# Designing a nanobody against a DUF3253 protein

The target is a DUF3253 domain-containing protein from Cyclobacteriaceae.

Target sequence: MENHSILETAILEMGRIKGENSFLPSEVAQWIYPQDWRYFMPELLDAMMALYKKGKIMITLNGDPIDPKGKIEGLIRITLIEQTK

Starting nanobody, numbered sequentially along the chain: DVQLVESGGGLVHPGGSLRLSCAASGRTSSINFMGWFRQAPGKDREFVAAILLSLGFSYYADSVQGRFTISRDNDKNSVYLQMNSLKPEDTAVYYCAAKERYSLLRSESSWDYWGRGTQVTVSS

The predicted pose of the binder on its target:
């Protein structure tokens, strides 16, 4: 099994549940931390970027794939590409 | 529409190598992944390998990991499957496939375009 943080694991699990459907980063945070999710958004976004760099997820901004070097601003959505074993 | 044409299949001895090619034509700007599935006699079509055309991430079925390598040539709208250390269990019709959606790769139902297939036979 690849080493994933707790937040990376949560993103992957939500992706498995969503299947072919995209989801918002905040949906994962709200799922894990319903009362404090806003405080964990920076860490969640870091975990999201780690998974993206590994090819496990795709991130779209306004429907288009993000620039891997660009700043993340606006409505982003996550889609699972590769499940962990 | 996207059309996919496979080539490179054939008969080889166990331990041998083959290189499959797939050329895409038509509305190719709409596809984001290309890949390969295979179907052995009496079995369901199964995922073999895929590549994300924009970034080059490659993905493999466990049964071929370390033996097969997928690569791309975006200028020719083509992908290649280098198959090394071939086993009789690799005998199948190999299908090139293309996918528009960013979603899970291993389900054949999520792939939009399919080639006609090329036969690979590994036999002594």
């Amino acid at each position: 099994m690849e080493n994933h943080s707790i937040l990376e694991t949560a993103i992957l699990e939500m992706g498995r549940i969503k299947g072919e459907n995209s989801f918002l980063p905040s949906e994962v945070a709200q799922w894990i931390y319903p009362q404090d999710w806003r405080y964990f958004m920076p860490e969640l976004l870091d975990a999201m970027m780690a998974l993206y760099k590994k090819g496990k997820i795709m991130i779209t901004l306004n429907g288009d794939p993000i620039d891997p070097k660009g700043k993340i601003e606006g409505l982003i959505r996550i889609t699972l590409i590769e499940q962990t074993k | 529409d996207v059309q996919l044409v496979e080539s490179g299949g054939g008969l080889v001895h166990p331990g041998g190598s083959l290189r499959l090619s797939c050329a895409a034509s038509g509305r190719t700007s709409s596809i984001n992944f290309m890949g390969w599935f295979r179907q052995a006699p009496g079995k369901d079509r199964e995922f073999v390998a895929a590549i994300l055309l924009s970034l080059g991430f490659s993905y493999y079925a466990d049964s071929v990991q370390g033996r097969f390598t997928i690569s791309r040539d975006n200028d020719k709208n083509s992908v290649y499957l280098q198959m090394n250390s071939l086993k009789p269990e690799d005998t199948a019709v190999y299908y090139c496939a293309a996918k528009e959606r960013y979603s899970l790769l291993r389900s054949e139902s999520s792939w939009d375009y399919w080639g006609r297939g090329t036969q690979v036979t590994v036999s002594s």

All structures and outcomes here are computed predictions, untested by experiment.

## Round 1: S29→F/F57→D/S58→T

In the nanobody's CDR2, F57 rests against target K53, K54 and G55, while S58 and the CDR1 residue S29 have no consistent partner. With S29→F/F57→D/S58→T, predicted affinity falls, and the starting design remains the parent sequence.

The mutant cannot be placed reliably on the target. Aspartate might seem suited to lysines, but it gives up the ring's nonpolar surface, which may matter more.

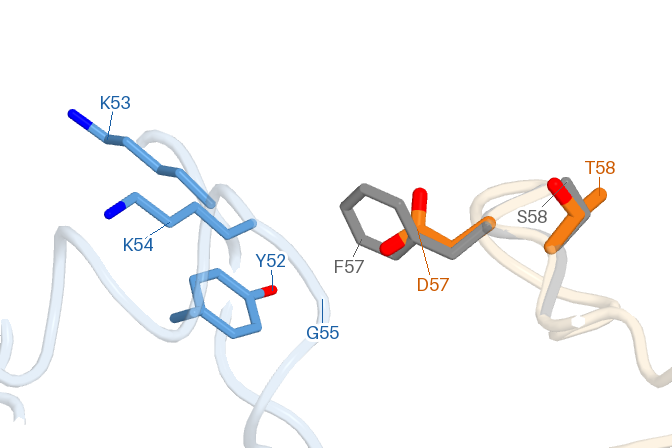
F57→D/S58→T overlaid on the parent's pose near target Y52 and K53–G55, with old side chains gray, new ones orange and target residues blue. These views use one predicted model apiece and draw its polar contacts as dashes; the text follows the consensus of the predictions, so the two can differ.

## Round 2: Y59→W/Y102→L/L104→G

Binder Y59, in CDR2, hydrogen-bonds to the target's G55 backbone and touches I81 and E82. In CDR3, Y102 meets target M58 and P65, and L104 contacts L80 and Q83, pairing its backbone with that of L80. The prediction for Y59→W/Y102→L/L104→G is a probable impairment, so the parent stays.

No dependable binding mode emerges. Glycine could loosen the backbone pairing, although losing either tyrosine could also be responsible.

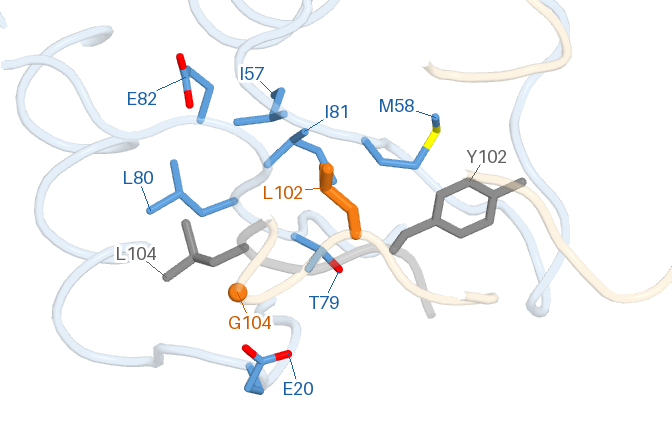
Y102→L/L104→G superimposed on the parent's pose, near target M58 and T79–E82.

## Round 3: F33→Y/R101→H/Y102→N

F33 in CDR1 touches target I81. In CDR3, R101 grazes target E20 and Y102 lies against M58 and P65. The binder with F33→Y/R101→H/Y102→N is a weaker predicted hit than the parent and is dropped.

Its placement is uncertain. Small, polar asparagine is plausibly a poor partner for methionine and proline, but its effect is not isolated.

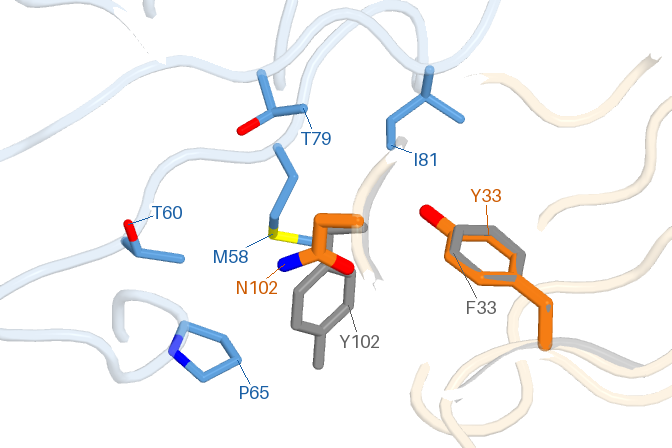
F33→Y/Y102→N overlaid on the parent's pose beside target M58, P65 and I81.

## Round 4: Y59→F/L105→I/S110→G

Binder Y59 hydrogen-bonds to target G55 and shares I81 with the CDR3 residue L105, while S110, further along CDR3, only brushes E20. Consider Y59→F/L105→I/S110→G, which is expected to worsen binding and is not kept.

Even these conservative mutations leave the complex poorly defined. Phenylalanine lacks tyrosine's hydrogen-bonding hydroxyl, and isoleucine branches closer to the backbone than leucine; either might disturb the fit.

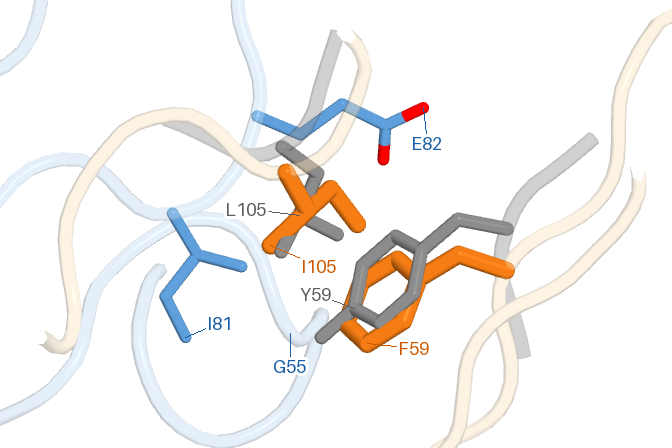
Y59→F/L105→I with target G55, I81 and E82.

## Round 5: L55→F/Y59→H/Y102→V

L55 in CDR2 touches target Y52, binder Y59 spans G55, I81 and E82, and Y102 covers M58 and P65. With L55→F/Y59→H/Y102→V, modelled binding suffers, leaving the parent unchanged.

There is no trustworthy structure to inspect. Both tyrosines give way to smaller residues, so lost surface contact is a possible cause. The effect of F55 alone is unknown.

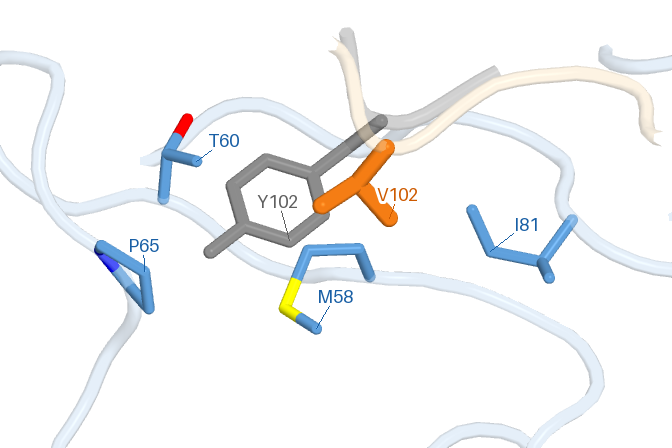
Y102→V laid onto the parent's pose near target M58, T60, P65 and I81.

## Round 6: L55→Y/Y102→F/S103→F

Binder L55 leans on target Y52, and Y102 on M58 and P65. Next along CDR3, S103 touches and hydrogen-bonds to target E20. The L55→Y/Y102→F/S103→F mutant looks like a large improvement in predicted binding and becomes the parent sequence.

The nanobody shifts. Y55 now lies along target P65, I66, D67 and P68, F102 adds T60 and T79 to the old partners, and F103 meets G19, E20, T79 and L80. Elsewhere, binder L52 reaches P65, L105 forms a backbone hydrogen bond with I81, and R106 sits closer against E82. Binder F33 loses I81, and F57 leaves K53 and G55.

Flat rings suit proline and glycine surfaces, so broader packing probably outweighs the lost serine hydrogen bond. No single mutation can take the credit.

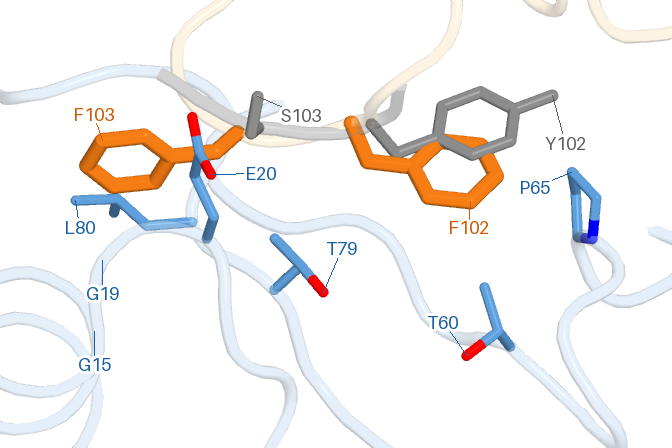
Y102→F/S103→F among target G19, E20, T60, P65, T79 and L80.

## Round 7: L52→D/F103→G/L104→I

L52 in CDR2 contacts target M58 and P65. Binder F103 covers G19, E20, T79 and L80, while L104 pairs with the L80 backbone and also touches E82 and Q83. Under L52→D/F103→G/L104→I, predicted affinity falls sharply, and the parent is retained.

No convincing complex forms in the model. Putting a charge against a nonpolar patch and removing a well-packed ring are both likely costs.

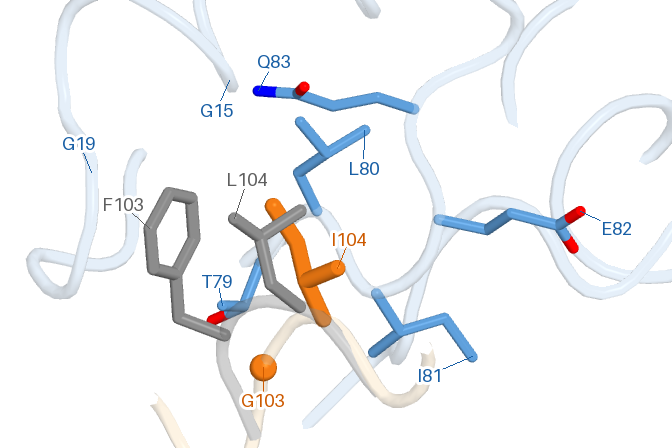
F103→G/L104→I overlaid on the parent's pose near target G19 and T79–Q83.

## Round 8: R106→K

R106 in CDR3 lies against target E82 and forms a salt bridge with it. R106→K is computed to be a probable impairment and is not adopted.

Lysine keeps the salt bridge but loses the close packing. Arginine's broad guanidinium group may engage this glutamate better than a compact amine does.

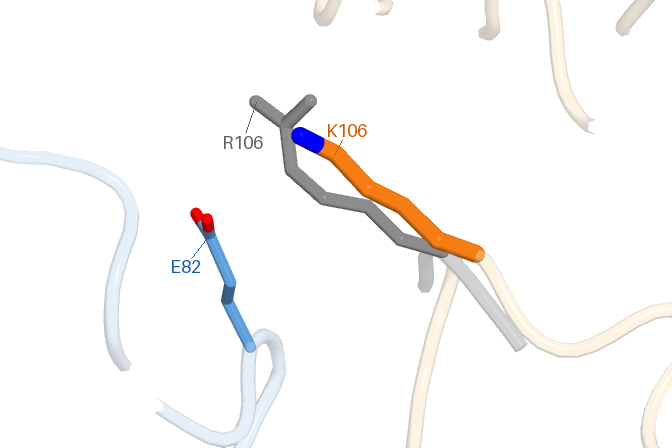
R106→K opposite target E82.

## Round 9: R101→K

In the parent's pose, binder R101 touches target E20 and makes a salt bridge with it. The binder with R101→K is a stronger predicted hit and becomes the new parent.

Lysine preserves both interactions, so the contacts do not explain the gain. The same substitution evidently can have opposite predicted effects at different glutamates.

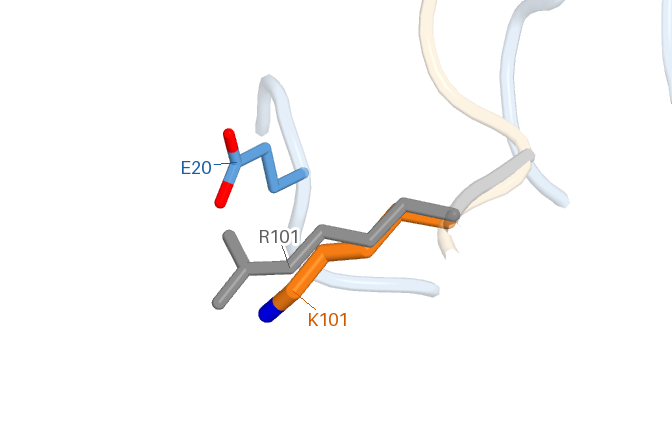
R101→K opposite target E20.

## Round 10: L52→M/Y55→I/F103→A

Binder L52 meets target M58 and P65, Y55 follows the P65–P68 loop, and F103 contacts G19, E20 and L80. Consider L52→M/Y55→I/F103→A, which is expected to worsen binding greatly and is discarded.

The model cannot settle on an arrangement. All the replacements are nonpolar, which suggests that hydrophobicity alone is insufficient and that the rings' size and shape matter.

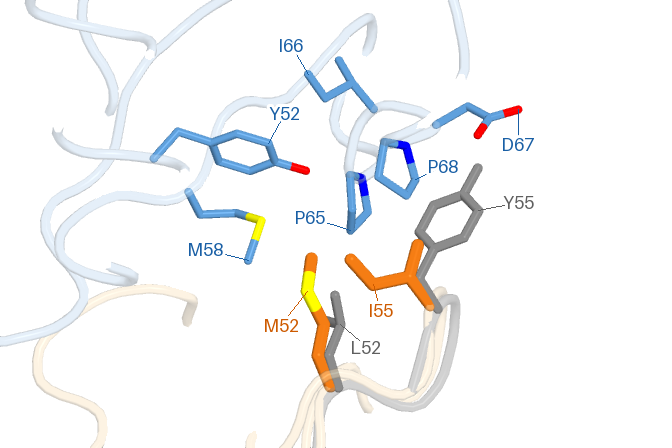
L52→M/Y55→I superimposed on the parent's pose by target Y52, M58 and P65–P68.

## Round 11: R106→K

The parent now carries K101, and its R106 still rests on target E82 in a salt bridge. With R106→K in this background, predicted binding suffers, so arginine stays.

This time lysine retains the packing as well as the salt bridge. Lost packing therefore cannot be the general explanation, and the contacts leave the preference for arginine unresolved.

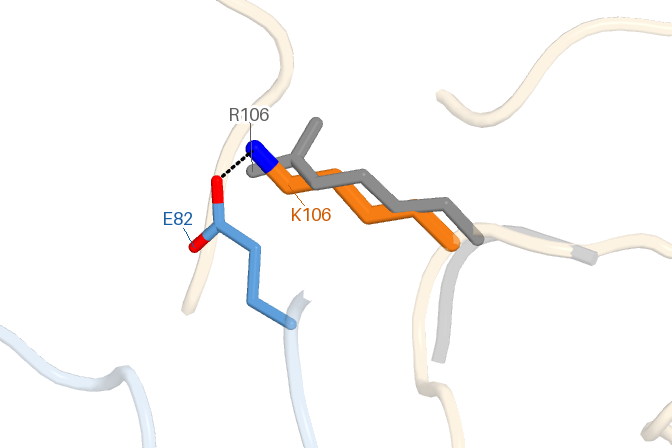
R106→K beside target E82 in the K101 background.

## Round 12: F57→R/R106→K/E108→P

Binder F57 now touches target P68, R106 pairs with E82, and E108 in CDR3 has no regular partner. The F57→R/R106→K/E108→P mutant looks like a predicted improvement, and all three mutations enter the parent sequence.

R57 hydrogen-bonds to the backbone of target Y52 and K53, helical residues whose carbonyls would suit arginine's donor groups. K106 keeps the E82 interactions, and binder L104 gains a backbone hydrogen bond with I81. P108 has no consistent target contact but might stiffen CDR3. Since R106→K alone is unfavorable, the gain probably comes from R57, P108 or the combination.

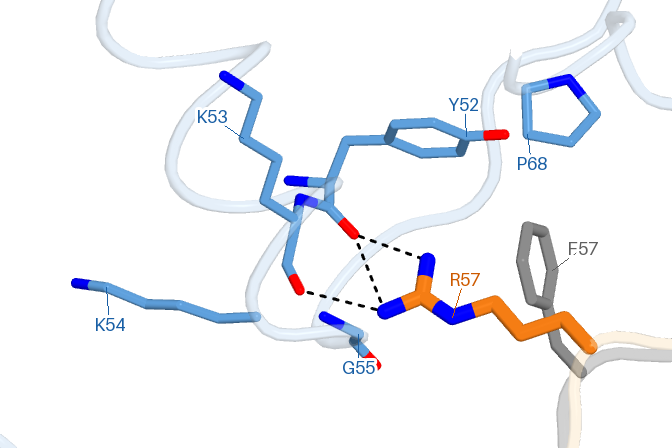
F57→R with target Y52, K53, K54, G55 and P68.

## Round 13: L52→Q/L105→Q/K106→P

Binder L52 touches target M58 and P65, L105 engages I81 through packing and a backbone hydrogen bond, and K106 pairs with E82. Through L52→Q/L105→Q/K106→P, predicted affinity drops steeply, and the parent stands.

The binding mode becomes uncertain. The glutamines bring polar groups to nonpolar partners, while proline removes the charge and could distort the neighboring backbone pairing.

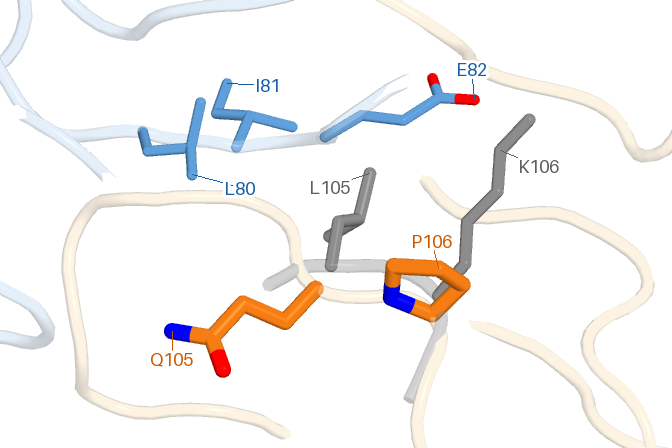
L105→Q/K106→P overlaid on the parent's pose beside target L80, I81 and E82.

## Round 14: Y55→N

Binder Y55 stretches along target P65, I66, D67 and P68. For Y55→N, the prediction is a probable, severe impairment, so tyrosine is kept.

Asparagine hydrogen-bonds to the I66 backbone but no longer covers the loop. This isolated mutation suggests that the ring's broad contact is worth much more than a small polar group's hydrogen bond.

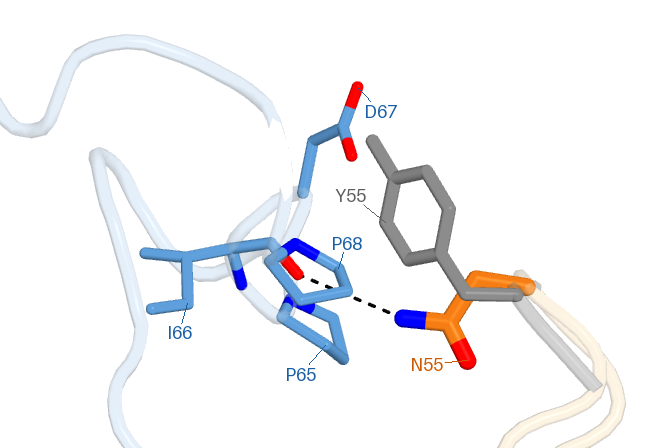
Y55→N against target P65–P68.

## Round 15: Y59→H

In the current parent, binder Y59 contacts only target I81. The binder with Y59→H is a far weaker predicted hit and is set aside.

It has no reliable placement, a striking result for so modest a contact. The smaller, more polar imidazole may cover isoleucine poorly, or tyrosine may help support the nanobody's own loops.

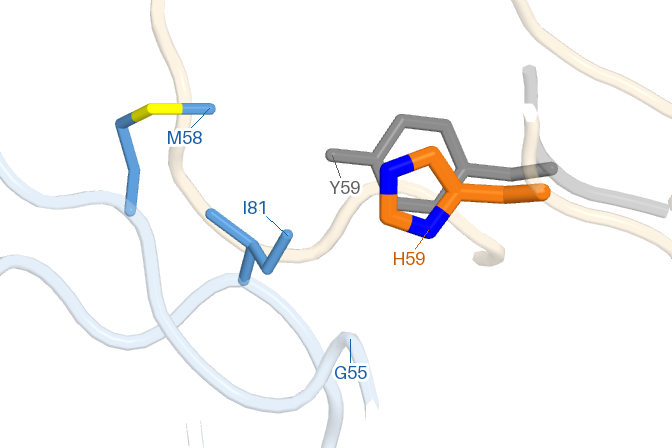
Y59→H near target G55, M58 and I81.

## Round 16: Y55→N/L104→R/K106→S

Binder Y55 covers the target's P65–P68 loop, L104 makes backbone hydrogen bonds with L80 and I81, and K106 pairs with E82. Consider Y55→N/L104→R/K106→S, which is expected to weaken binding substantially and does not replace the parent.

The nanobody moves. N55 hydrogen-bonds to target Y52, R104 only skims E82, and S106 touches T84 and bonds to its backbone. Binder F33, F47 and S54 pick up target I81, Q83 and P65, respectively. However, L52 loses P65, R57 its bond to Y52, and K101 its packing against E20. The scattered new contacts apparently cannot replace the loop coverage, backbone pairing and E82 salt bridge.

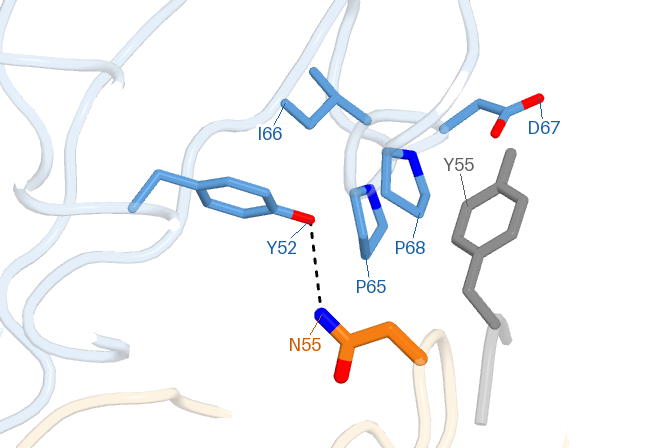
Y55→N with target Y52 and P65–P68.

## Round 17: F103→W

Binder F103 sits against target G19, E20 and L80. With F103→W, computed binding suffers badly, and phenylalanine remains.

The mutant cannot be positioned with confidence. Tryptophan is also aromatic, so its larger size or different shape is the likely problem.

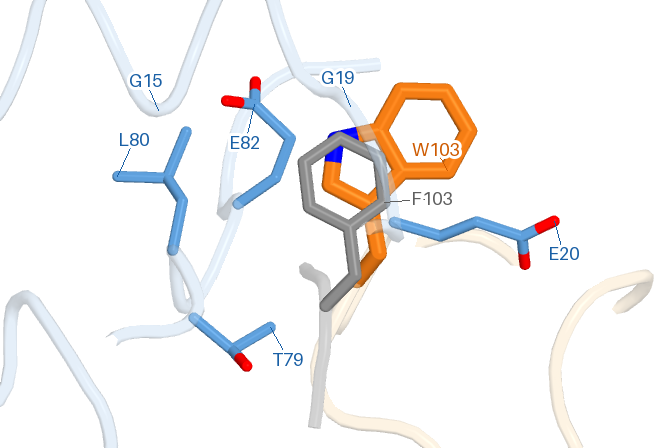
F103→W among target G15, G19, E20, T79, L80 and E82.

## Round 18: S54→T/F102→R/F103→Y

S54 in CDR2 lightly brushes target P65. Binder F102 contacts M58, T60, P65 and T79, and F103 meets G19, E20 and L80. The S54→T/F102→R/F103→Y mutant looks like a large step backward in predicted binding, so the parent holds.

No credible complex is obtained. Arginine brings charge to an uncharged patch, and tyrosine's hydroxyl may crowd the space around 103, though these effects cannot be separated.

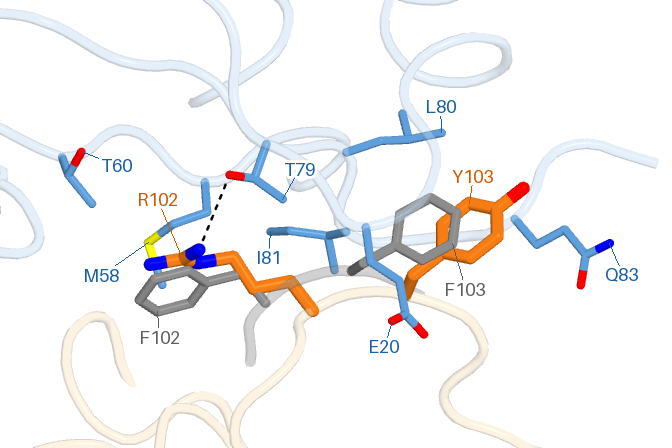
F102→R/F103→Y near target E20, M58, T60 and T79–I81.

## The resulting design

The best design comes from round 12 and carries L55→Y/F57→R/R101→K/Y102→F/S103→F/R106→K/E108→P. It is predicted to bind far better than the starting nanobody, with moderate confidence in the modelled interface.

Final sequence: DVQLVESGGGLVHPGGSLRLSCAASGRTSSINFMGWFRQAPGKDREFVAAILLSYGRSYYADSVQGRFTISRDNDKNSVYLQMNSLKPEDTAVYYCAAKEKFFLLKSPSSWDYWGRGTQVTVSS

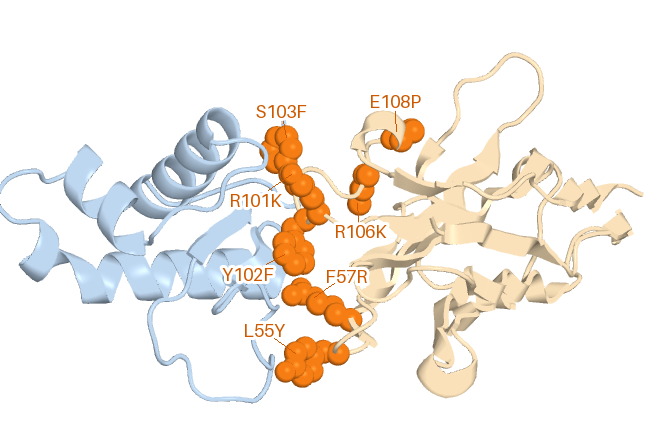
The whole final complex, with the target pale blue, the binder pale orange and side chains that differ from the start as orange spheres.

## What this target wants from a binder

The predictions favor well-fitted aromatic rings: binder Y55 along the target's P65–P68 loop, F102 over M58, T60, P65 and T79, and F103 against G19, E20 and L80. Binder L52 adds nonpolar contact with M58 and P65, and Y59 with I81. The backbone of binder L104 and L105 pairs with target L80 and I81, and is best left undisturbed.

Around this core, the predictions favor positive side chains. Lysine is preferred at binder 101, facing E20. At 106, facing E82, arginine does better in direct comparisons, although the best design carries lysine. R57 offers hydrogen bonds to the target's Y52 and K53 backbone, but its benefit is seen only in combination.

The clearest things to avoid, each predicted to be very costly alone, are asparagine at binder 55, histidine at 59 and tryptophan at 103. Combined mutations also argue, less directly, against polar residues at 52 and 105, non-aromatic residues at 102, and tiny side chains at 103.